# Mutating a minibinder against single-stranded DNA-binding protein

The target was single-stranded DNA-binding protein: MNETLVTVVGNVATQPDFRRTANGSAVAHFRLAATARRWDRGREEWADAHTSFYSVWAWRTLASNVVASVTIGEPLIVRGRLRITSQERDGKRWTSADIDALSLGHDLARGTSAFRRVSQARPLAVEPVRMAGAAARAAAPEPTAADLATR

The starting minibinder was: MKLKVKVYDKNDKLLAEKTLAQNEQIEFEVNGITIKASLIQGLIVFIFYPDAKDIDDPGNRLFYEGPLEGDEEEFEVDVDGKELKITIIKQ

In silico complex, binder last:
């Protein structure tokens, strides 16, 4: 198995999307912009030299944590498996760079982050549901308060 | 910094006009195409979805991305035979 493992530092360039696949798997996607910088001797300052864009894919629990924790513009460190695919169709060549994330977090060299441990409540005995209320009522048994905190 | 984003069809008919601020993402639909646009630290990113149900198919998304050059920029994109012209104007 010849996987390419990478660590990419960059900024979230799109708001993370979240959805479930046909198999019920949670997935999140966002673009990550990684800008290389170099010292500009003429200006005596750092200047942007090149920006690379990656699609970052997060699955299952990581997907949920990304959506709850990551917002457009934020600085991230992403570690994962890099896939580079090139396709040719009707004389057009398409190249995409995708990272299947294994882990990621805020880059604390560039800011602070508010950590929240994801709690997994043990199932409790289910109390009877006394009645169905108006439309949009949550079904019982309802997930813990963590469900409300992810909003 | 704010940008004005205008979307035209191939006949130069204005289909949408939006404002995009720094660290903002906007989402809108023209002619069945979902468009997401963002502006991050002088970088623009456009994502075109020909069919919203194909959001997780990498081959079905078109990207236009990079640093904003100058005060006005224009590009064309063909999304499944639907031609759009996008104009981006710095305010």
């Amino acid at each position: 198995m010849n996987e390419t493992l990478v660590t990419v530092v960059g900024n979230v360039a799109t708001q993370p999307d979240f959805r479930r696949t046909a198999n019920g798997s949670a997935v999140a996607h966002f673009r990550l912009a990684a800008t290389a910088r170099r010292w500009d001797r003429g200006r005596e300052e750092w200047a942007d030299a090149h920006t690379s864009f990656y699609s970052v894919w997060a699955w299952r629990t990581l997907a949920s944590n990304v959506v709850a924790s990551v917002t457009i513009g934020e600085p991230l460190i992403v570690r994962g498996r890099l896939r580079i695919t090139s396709q040719e169709r009707d004389g057009k060549r398409w190249t995409s760079a995708d990272i299947d994330a294994l882990s990621l977090g805020h880059d604390l060299a560039r800011g602070t982050s508010a950590f929240r441990r994801v709690s997994q409540a043990r199932p409790l005995a289910v109390e009877p549901v006394r009645m169905a209320g108006a439309a949009a009522r949550a079904a019982a048994p309802e997930p813990t308060a963590a469900d409300l905190a992810t909003r | 910094m704010k940008l004005k984003v205008k979307v035209y069809d191939k006949n130069d008919k204005l289909l949408a006009e939006k404002t995009l601020a720094q660290n903002e993402q906007i989402e809108f639909e023209v002619n069945g195409i979902t468009i997401k646009a963002s502006l991050i630290q002088g970088l623009i990113v456009f994502i075109f979805y020909p069919d919203a149900k194909d959001i997780d198919d990498p081959g079905n998304r078109l990207f236009y991305e990079g640093p904003l050059e100058g005060d006005e920029e224009e590009f064309e994109v063909d999304v499944d035979g639907k031609e759009l012209k996008i104009t981006i104007i710095k305010q």

All structures and binding outcomes described here were predicted by computation, and none was measured.

## I40N/Q41L/I55K

The first candidate replaced binder Ile40, which lay against target Ala13, Ile72 and Gly73; Gln41, which grazed target Asn11; and Ile55, which met target Asp17 and Arg19. Once these mutations were introduced, the design became a weaker predicted binder. The pose shifted, with Asn40 hydrogen-bonding to the target's Val12 backbone and Leu41 resting on Asn11. Lys55 found no stable partner, and binder Arg61 approached target Arg19, suggesting that lost packing and charge repulsion both contributed.

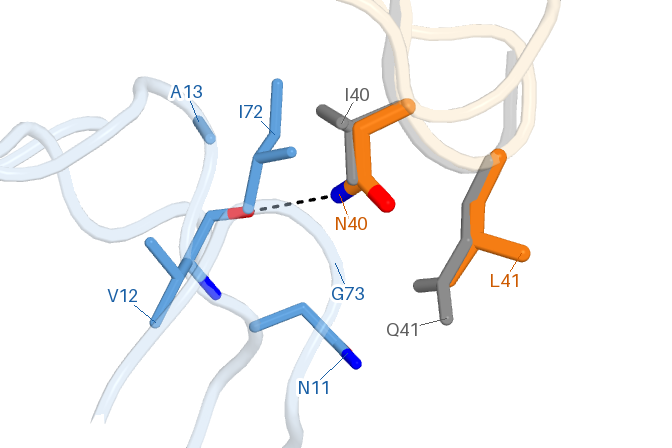
I40N/Q41L near target Asn11, Val12, Ala13 and Ile72, with the old binder laid onto the new pose (old side chains gray, new ones orange, target residues blue). Each close-up shows one of several predicted models, with close polar atoms joined by dashes; some don't hold up in repeat predictions, and the text doesn't count them.

## L43A/R61M/E65M

In the baseline, still the starting design, binder Leu43 touched target Thr51 and Phe53, Arg61 hydrogen-bonded to target His29, and Glu65 formed a salt bridge with target Arg31 while touching Phe53. The prediction was that, should L43A/R61M/E65M be made, recognition would deteriorate sharply. No reliable pose emerged, plausibly because a hydrophobic contact and two polar interactions were stripped away together.

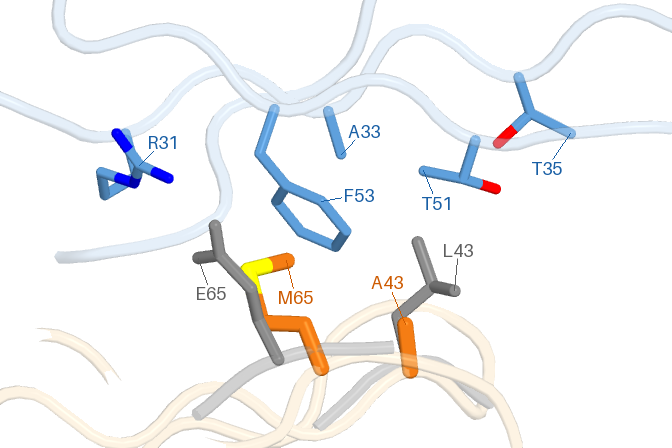
E65M and L43A laid onto the earlier design's pose, near target Arg31, Thr51 and Phe53.

## S38K/E65L/G66E

This candidate altered binder Ser38, which hydrogen-bonded to the target's Ala13 backbone, the salt-bridging Glu65, and Gly66, which brushed target Phe53. Its predicted grip was far looser than before, and it could not be placed with confidence. Leucine cannot pair with a charge, and lysine may have been too long for the serine's site.

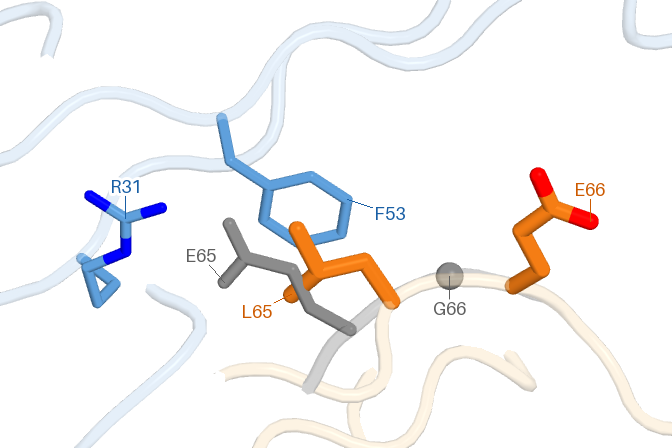
E65L/G66E laid onto the earlier design's pose, beside target Arg31 and Phe53.

## K36R/L43F/D56E

Binder Lys36 formed a salt bridge with target Asp17, Leu43 met target Thr51 and Phe53, and Asp56 leaned on target Arg19. Here K36R/L43F/D56E greatly lowered predicted binding, leaving no dependable pose. Each mutation preserved charge or hydrophobicity while adding bulk, so shape may have been the difficulty.

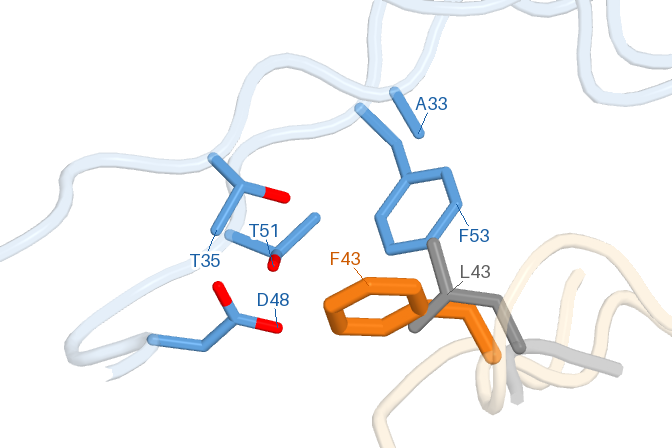
L43F with target Ala33, Thr35, Thr51 and Phe53.

## Q25L/S38L

Binder Gln25 and Ser38 hydrogen-bonded to the target backbone at Gln15 and Ala13, respectively. Once leucine was introduced at both positions, the design became a much weaker predicted binder, without a trustworthy pose. A leucine side chain can make neither bond, which probably left the target's backbone groups unsatisfied.

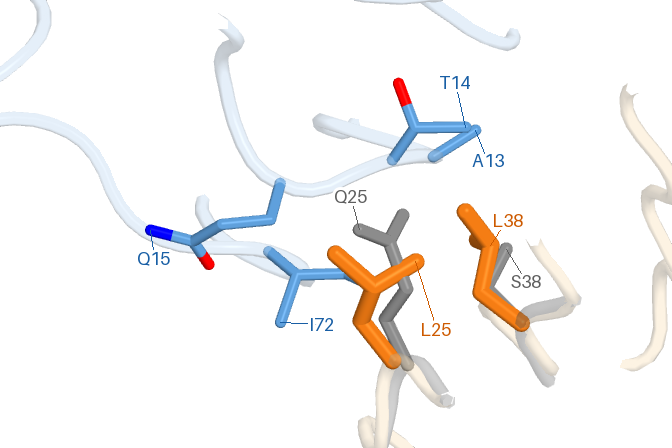
Q25L/S38L laid onto the earlier design's pose, near target Ala13, Thr14 and Gln15.

## S38T/I40M/E65S

These mutations replaced binder Ser38 and Ile40, both beside target Ala13, and Glu65, the partner of target Arg31. Recognition was expected to deteriorate severely should they be made. The complex could not be modelled reliably. Threonine retains a hydroxyl, whereas serine lacks glutamate's charge and reach, so the salt bridge was a likely loss, although crowding at positions 38 and 40 was also possible.

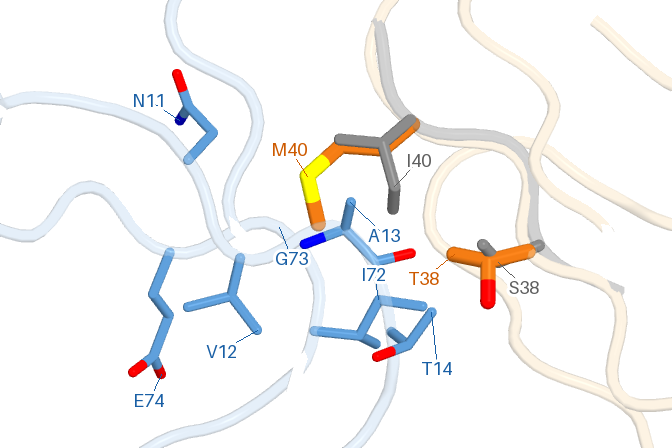
I40M and S38T laid onto the earlier design's pose, near target Ala13, Ile72 and Gly73.

## D56F/G59A/I88T

Binder Asp56, in a loop, touched target Arg19, while nearby Gly59 and Ile88 on strand 8 had no lasting contacts. The D56F/G59A/I88T variant's predicted grip was tighter than before, and it became the baseline. Phe56 spread across target Asp17, Phe18, Arg19, Val27 and Ala28. The Ala59 backbone hydrogen-bonded to target Arg89, binder Asp54 gained a salt bridge with Arg19, and Thr88 stayed out of contact. Exchanging a small acid near Asp17 for a broad ring probably buried more surface and eased repulsion, though no mutation was tested alone.

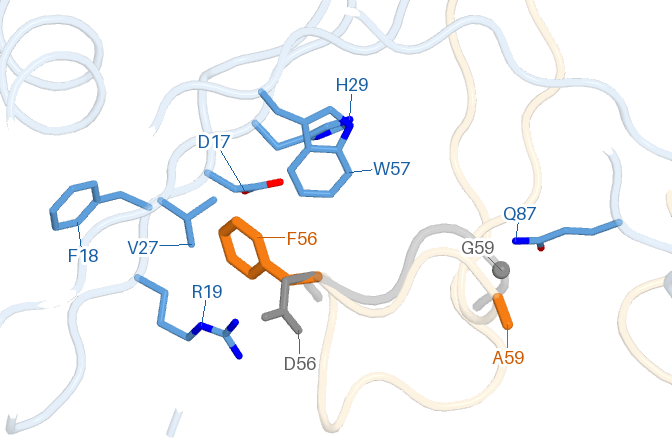
D56F/G59A with target Asp17, Phe18, Arg19 and Val27.

## E24D/L43Y

In the new baseline, binder Glu24 skimmed target Ile72 and Leu43 rested on target Thr51. Here E24D/L43Y lowered predicted binding steeply. Asp24 kept the marginal contact, while Tyr43 hydrogen-bonded to Thr51 and lay against both it and target Phe53. These contacts did not explain the loss, although the earlier candidate with a ring at position 43 had also fared badly.

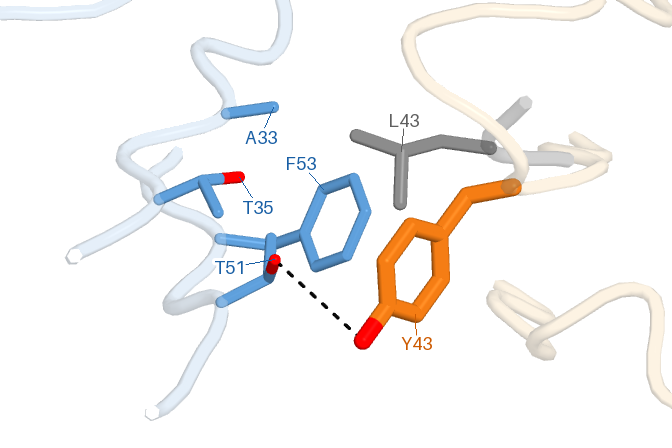
L43Y among target Ala33, Thr35, Thr51 and Phe53.

## Y49H/F56Y/G81R

Binder Tyr49 and Gly81 lightly touched target Asp17 and Asp90, respectively, and Phe56 covered the patch around target Phe18. Once Y49H/F56Y/G81R was introduced, the design became a weaker predicted binder. His49 and Arg81 made no persistent contacts. Tyr56 lay elsewhere, against target Trp57, Trp59 and Arg83, hydrogen-bonding to target Arg83 and Asp100, and binder Asp51 replaced Asp54 opposite target Arg19. The added hydroxyl may have drawn the loop into a less favorable arrangement.

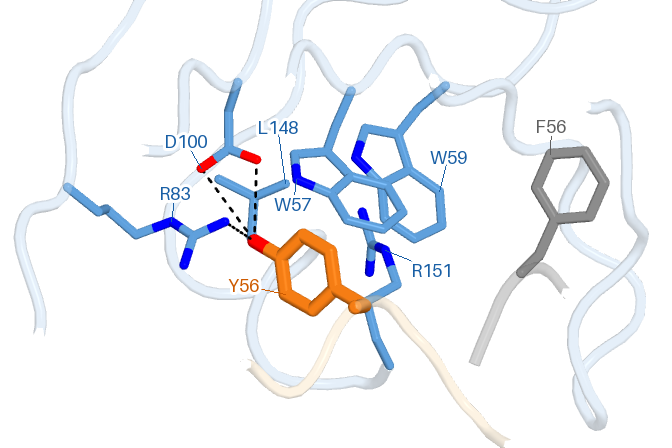
F56Y near target Trp57, Trp59, Arg83 and Asp100, with the old binder laid onto the new pose.

## I26V/I55M/D78T

Binder Ile26 had no regular partner, Ile55 touched target Asp17, and Asp78 sat near the like-charged target Asp90. The prediction was that, should I26V/I55M/D78T be made, recognition would improve, and all three were carried forward. Met55 retained Asp17, while Val26 and Thr78 had no stable contacts. Binder Ile47 gained target Thr14, Leu62 lost target Trp94, and binder Asp80 was no longer close to Asp90. Reduced repulsion between acids was a plausible explanation.

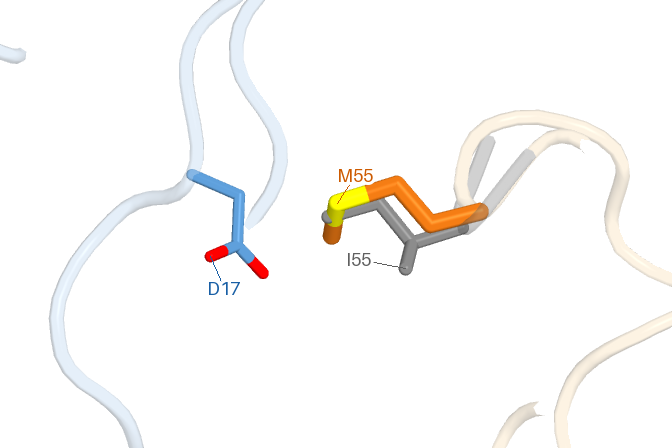
I55M beside target Asp17.

## I40V/R61L

Binder Ile40 contacted target Ala13, Ile72 and Gly73, while Arg61 hydrogen-bonded to target His29 and lay against target Trp57. The I40V/R61L variant's modelled grip was tighter than before, making it the next baseline. Val40 kept Ala13 and Ile72, and Leu61 kept Trp57. Binder Ile47 now reached target Arg31, and Leu62 regained target Trp94. The His29 bond thus appeared dispensable, and the smaller side chains may have let neighboring strands settle closer.

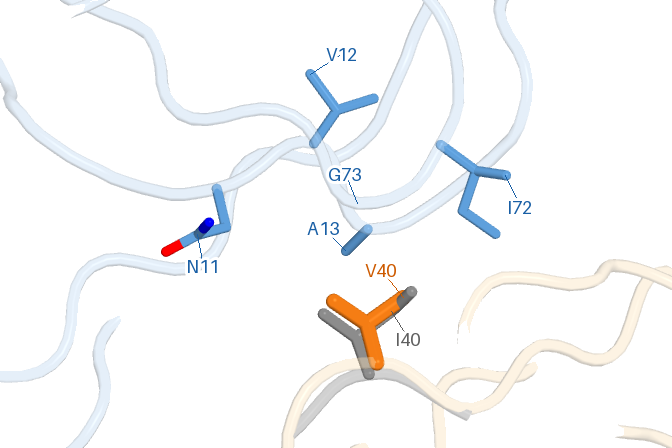
I40V with target Ala13, Ile72 and Gly73.

## L43I/A59V/N60K

Binder Leu43 met target Thr51 and Phe53, the Ala59 backbone bonded to target Arg89, and Asn60 lacked a consistent partner. Here L43I/A59V/N60K lowered computed binding greatly. Ile43 kept both contacts, Val59 added target Gln87, and the Val59 and Lys60 backbones both bonded to Arg89. However, the salt bridge from binder Asp54 to target Arg19 disappeared. That loss, or a poorer fit of the β-branched isoleucine, may have outweighed the additions.

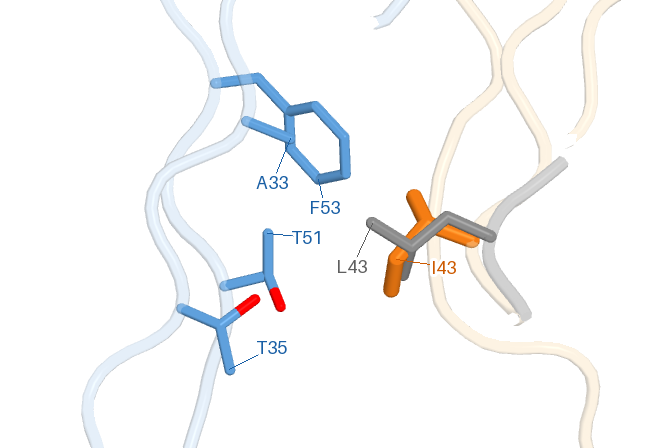
L43I beside target Ala33, Thr35, Thr51 and Phe53.

## N23Q/I47T/F56R

Binder Asn23 grazed target Ile72 and Gly73, Ile47 met target Thr14 and Arg31, and Phe56 by now covered target Asp17, Phe18, Arg19, Val27, His29 and Trp57. Once N23Q/I47T/F56R was introduced, the design became a far weaker predicted binder. In a shifted pose, Gln23 stayed peripheral, Thr47 only brushed Thr14, and Arg56 scarcely reached Arg19, whose salt bridge with binder Asp54 vanished. Lost hydrophobic packing and a positive charge beside Arg19 probably both counted.

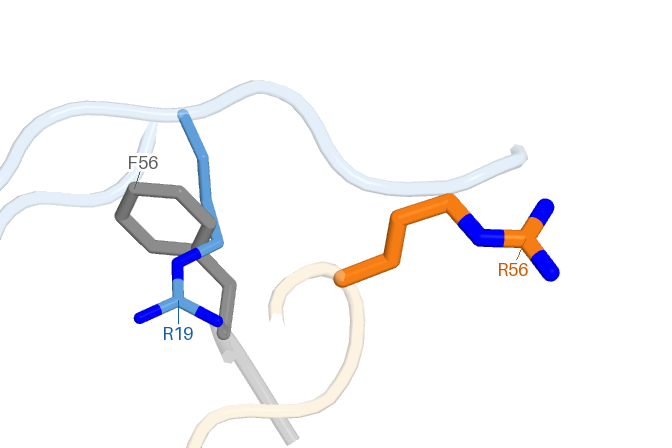
F56R near target Arg19, with the old binder laid onto the new pose.

## Q41S/V45L/I47S

Binder Gln41 skimmed target Asn11 and Arg110. On strand 5, Val45 touched target Arg31 and Phe53, and Ile47 touched target Thr14 and Arg31. Recognition was expected to deteriorate should Q41S/V45L/I47S be made. Leu45 kept its partners and added target Ala13, but neither serine held a contact. The larger leucine apparently could not make up for the packing lost at position 47.

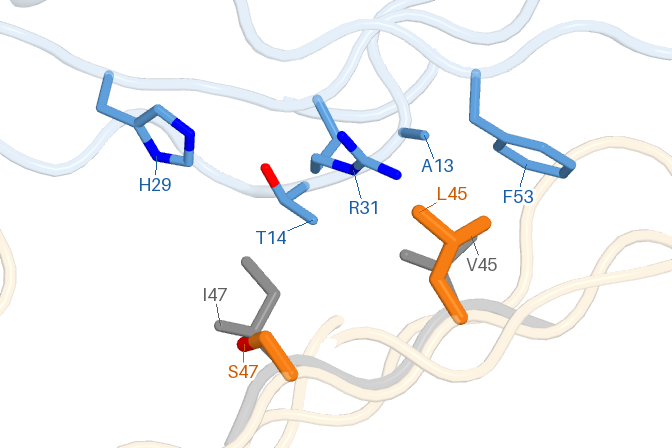
V45L/I47S with target Ala13, Thr14, Arg31 and Phe53.

## L43A/F56W/P58L

This candidate changed binder Leu43, on target Thr51 and Phe53; Phe56, on its broad patch; and Pro58, on target Trp57. Its predicted grip was much looser than the baseline's. Ala43 lost Thr51, Trp56 missed target His29 and Trp57, and Leu58 kept Trp57. The bond from binder Ala59 to target Arg89 was among several other losses. A gap at position 43 and a reshaped loop were both plausible causes.

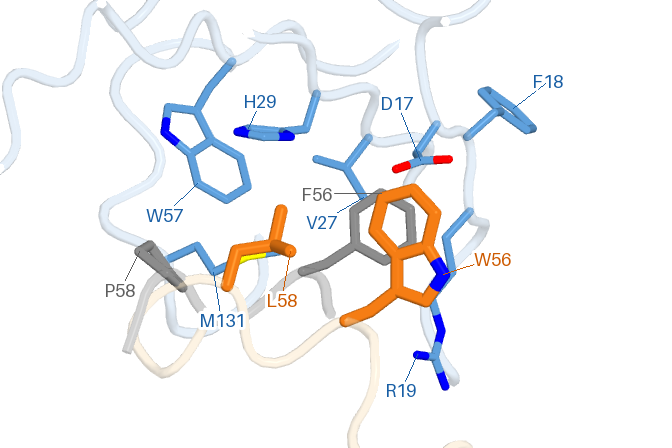
F56W/P58L with target Phe18, Arg19, His29 and Trp57.

## E24L/V40A/Q41L

Binder Glu24 brushed target Ile72, Val40 lay against target Ala13 and Ile72, and Gln41 just reached target Asn11 and Arg110. Here E24L/V40A/Q41L kept predicted binding about steady, and the baseline was retained. Leu24 remained marginal, Ala40 held only Ile72, and Leu41 settled on Asn11. Binder Ser38 lost its bond to Ala13, while the Pro58 backbone gained one to target Arg89. Gains and losses seemingly cancelled.

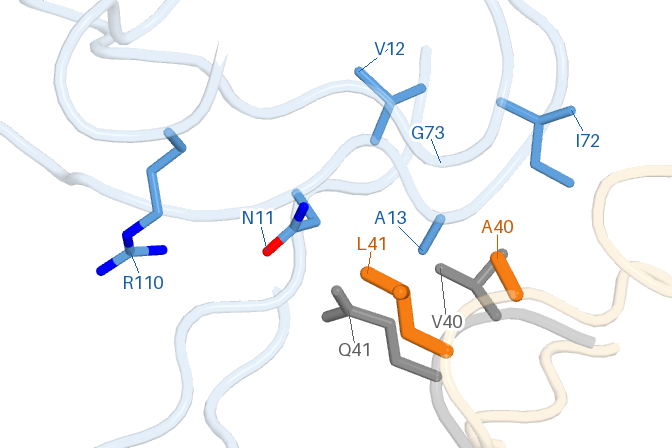
V40A/Q41L near target Asn11, Ala13, Ile72 and Arg110.

## Q25Y/S38L/E65V

Binder Gln25 and Ser38 still bonded to the target backbone at Gln15 and Ala13, and Glu65 paired with target Arg31. Once Q25Y/S38L/E65V was introduced, the design became a much weaker predicted binder, and its placement was uncertain. The improvements made elsewhere seemed unable to offset the removal of these polar side chains together.

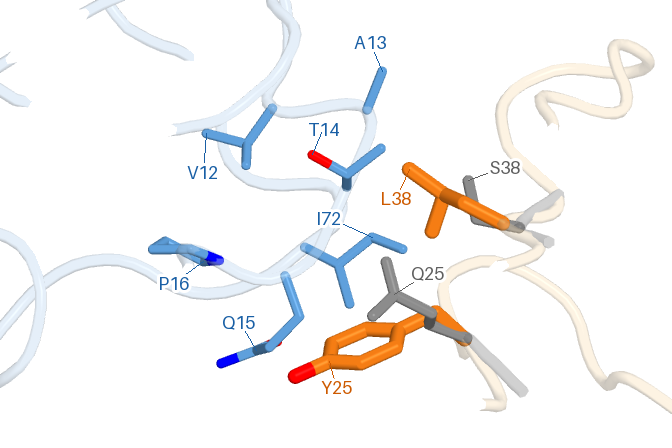
S38L and Q25Y laid onto the earlier design's pose, near target Ala13, Thr14 and Gln15.

## N23S/V45T/E65I

Binder Asn23 lightly touched target Ile72 and Gly73, while Val45 and Glu65 both engaged target Arg31 and Phe53. Should N23S/V45T/E65I be made, the prediction ran, recognition would deteriorate greatly. Ser23 stayed peripheral, Thr45 merely grazed target Ala13 and Phe53, and Ile65 had no lasting contact. Binder Ile47 also lost Arg31, and Asp80 again approached target Asp90. Disengagement from Arg31 and Phe53 was the likeliest cause.

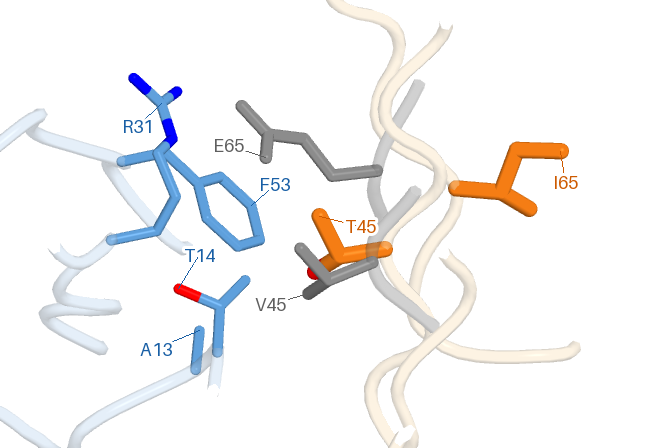
V45T/E65I with target Ala13, Thr14, Arg31 and Phe53.

## The resulting design: I26V/I40V/I55M/D56F/G59A/R61L/D78T/I88T

The best design combined D56F/G59A/I88T, I26V/I55M/D78T and I40V/R61L. It was predicted to bind far better than the starting design, through a confidently modelled interface.

Its sequence was: MKLKVKVYDKNDKLLAEKTLAQNEQVEFEVNGITIKASLVQGLIVFIFYPDAKDMFDPANLLFYEGPLEGDEEEFEVTVDGKELKITTIKQ

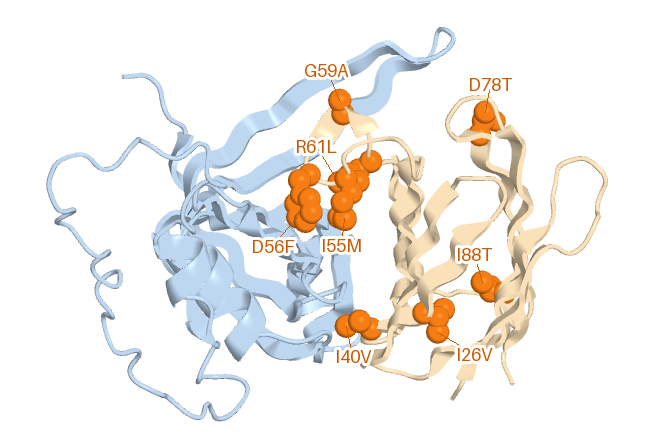
The whole final complex, with the target pale blue, the binder pale orange and side chains that differ from the start as orange spheres.

Because mutations always came in groups, the preferences at individual positions remained inferences. On the binder's strands, the predictions favored aliphatic Leu43, Val45 and Ile47 over target Thr14, Arg31, Thr51 and Phe53, with a modest hydrophobic residue at position 40. Around these they favored polar partners: Gln25 and Ser38 for the target backbone, Lys36 for target Asp17, and Glu65 for target Arg31. In the binder's loop, they favored phenylalanine at position 56 across the patch around target Phe18 and Val27, Asp54 opposite target Arg19, and nonpolar residues at 55, 58 and 61.

The predictions disfavored every candidate that replaced binder Leu43, Ser38, Glu65 or Phe56, even with a close chemical relative. They also argued for avoiding small polar residues at binder positions 45 and 47, positive charges at 55 and 56, and acidic side chains near target Asp90.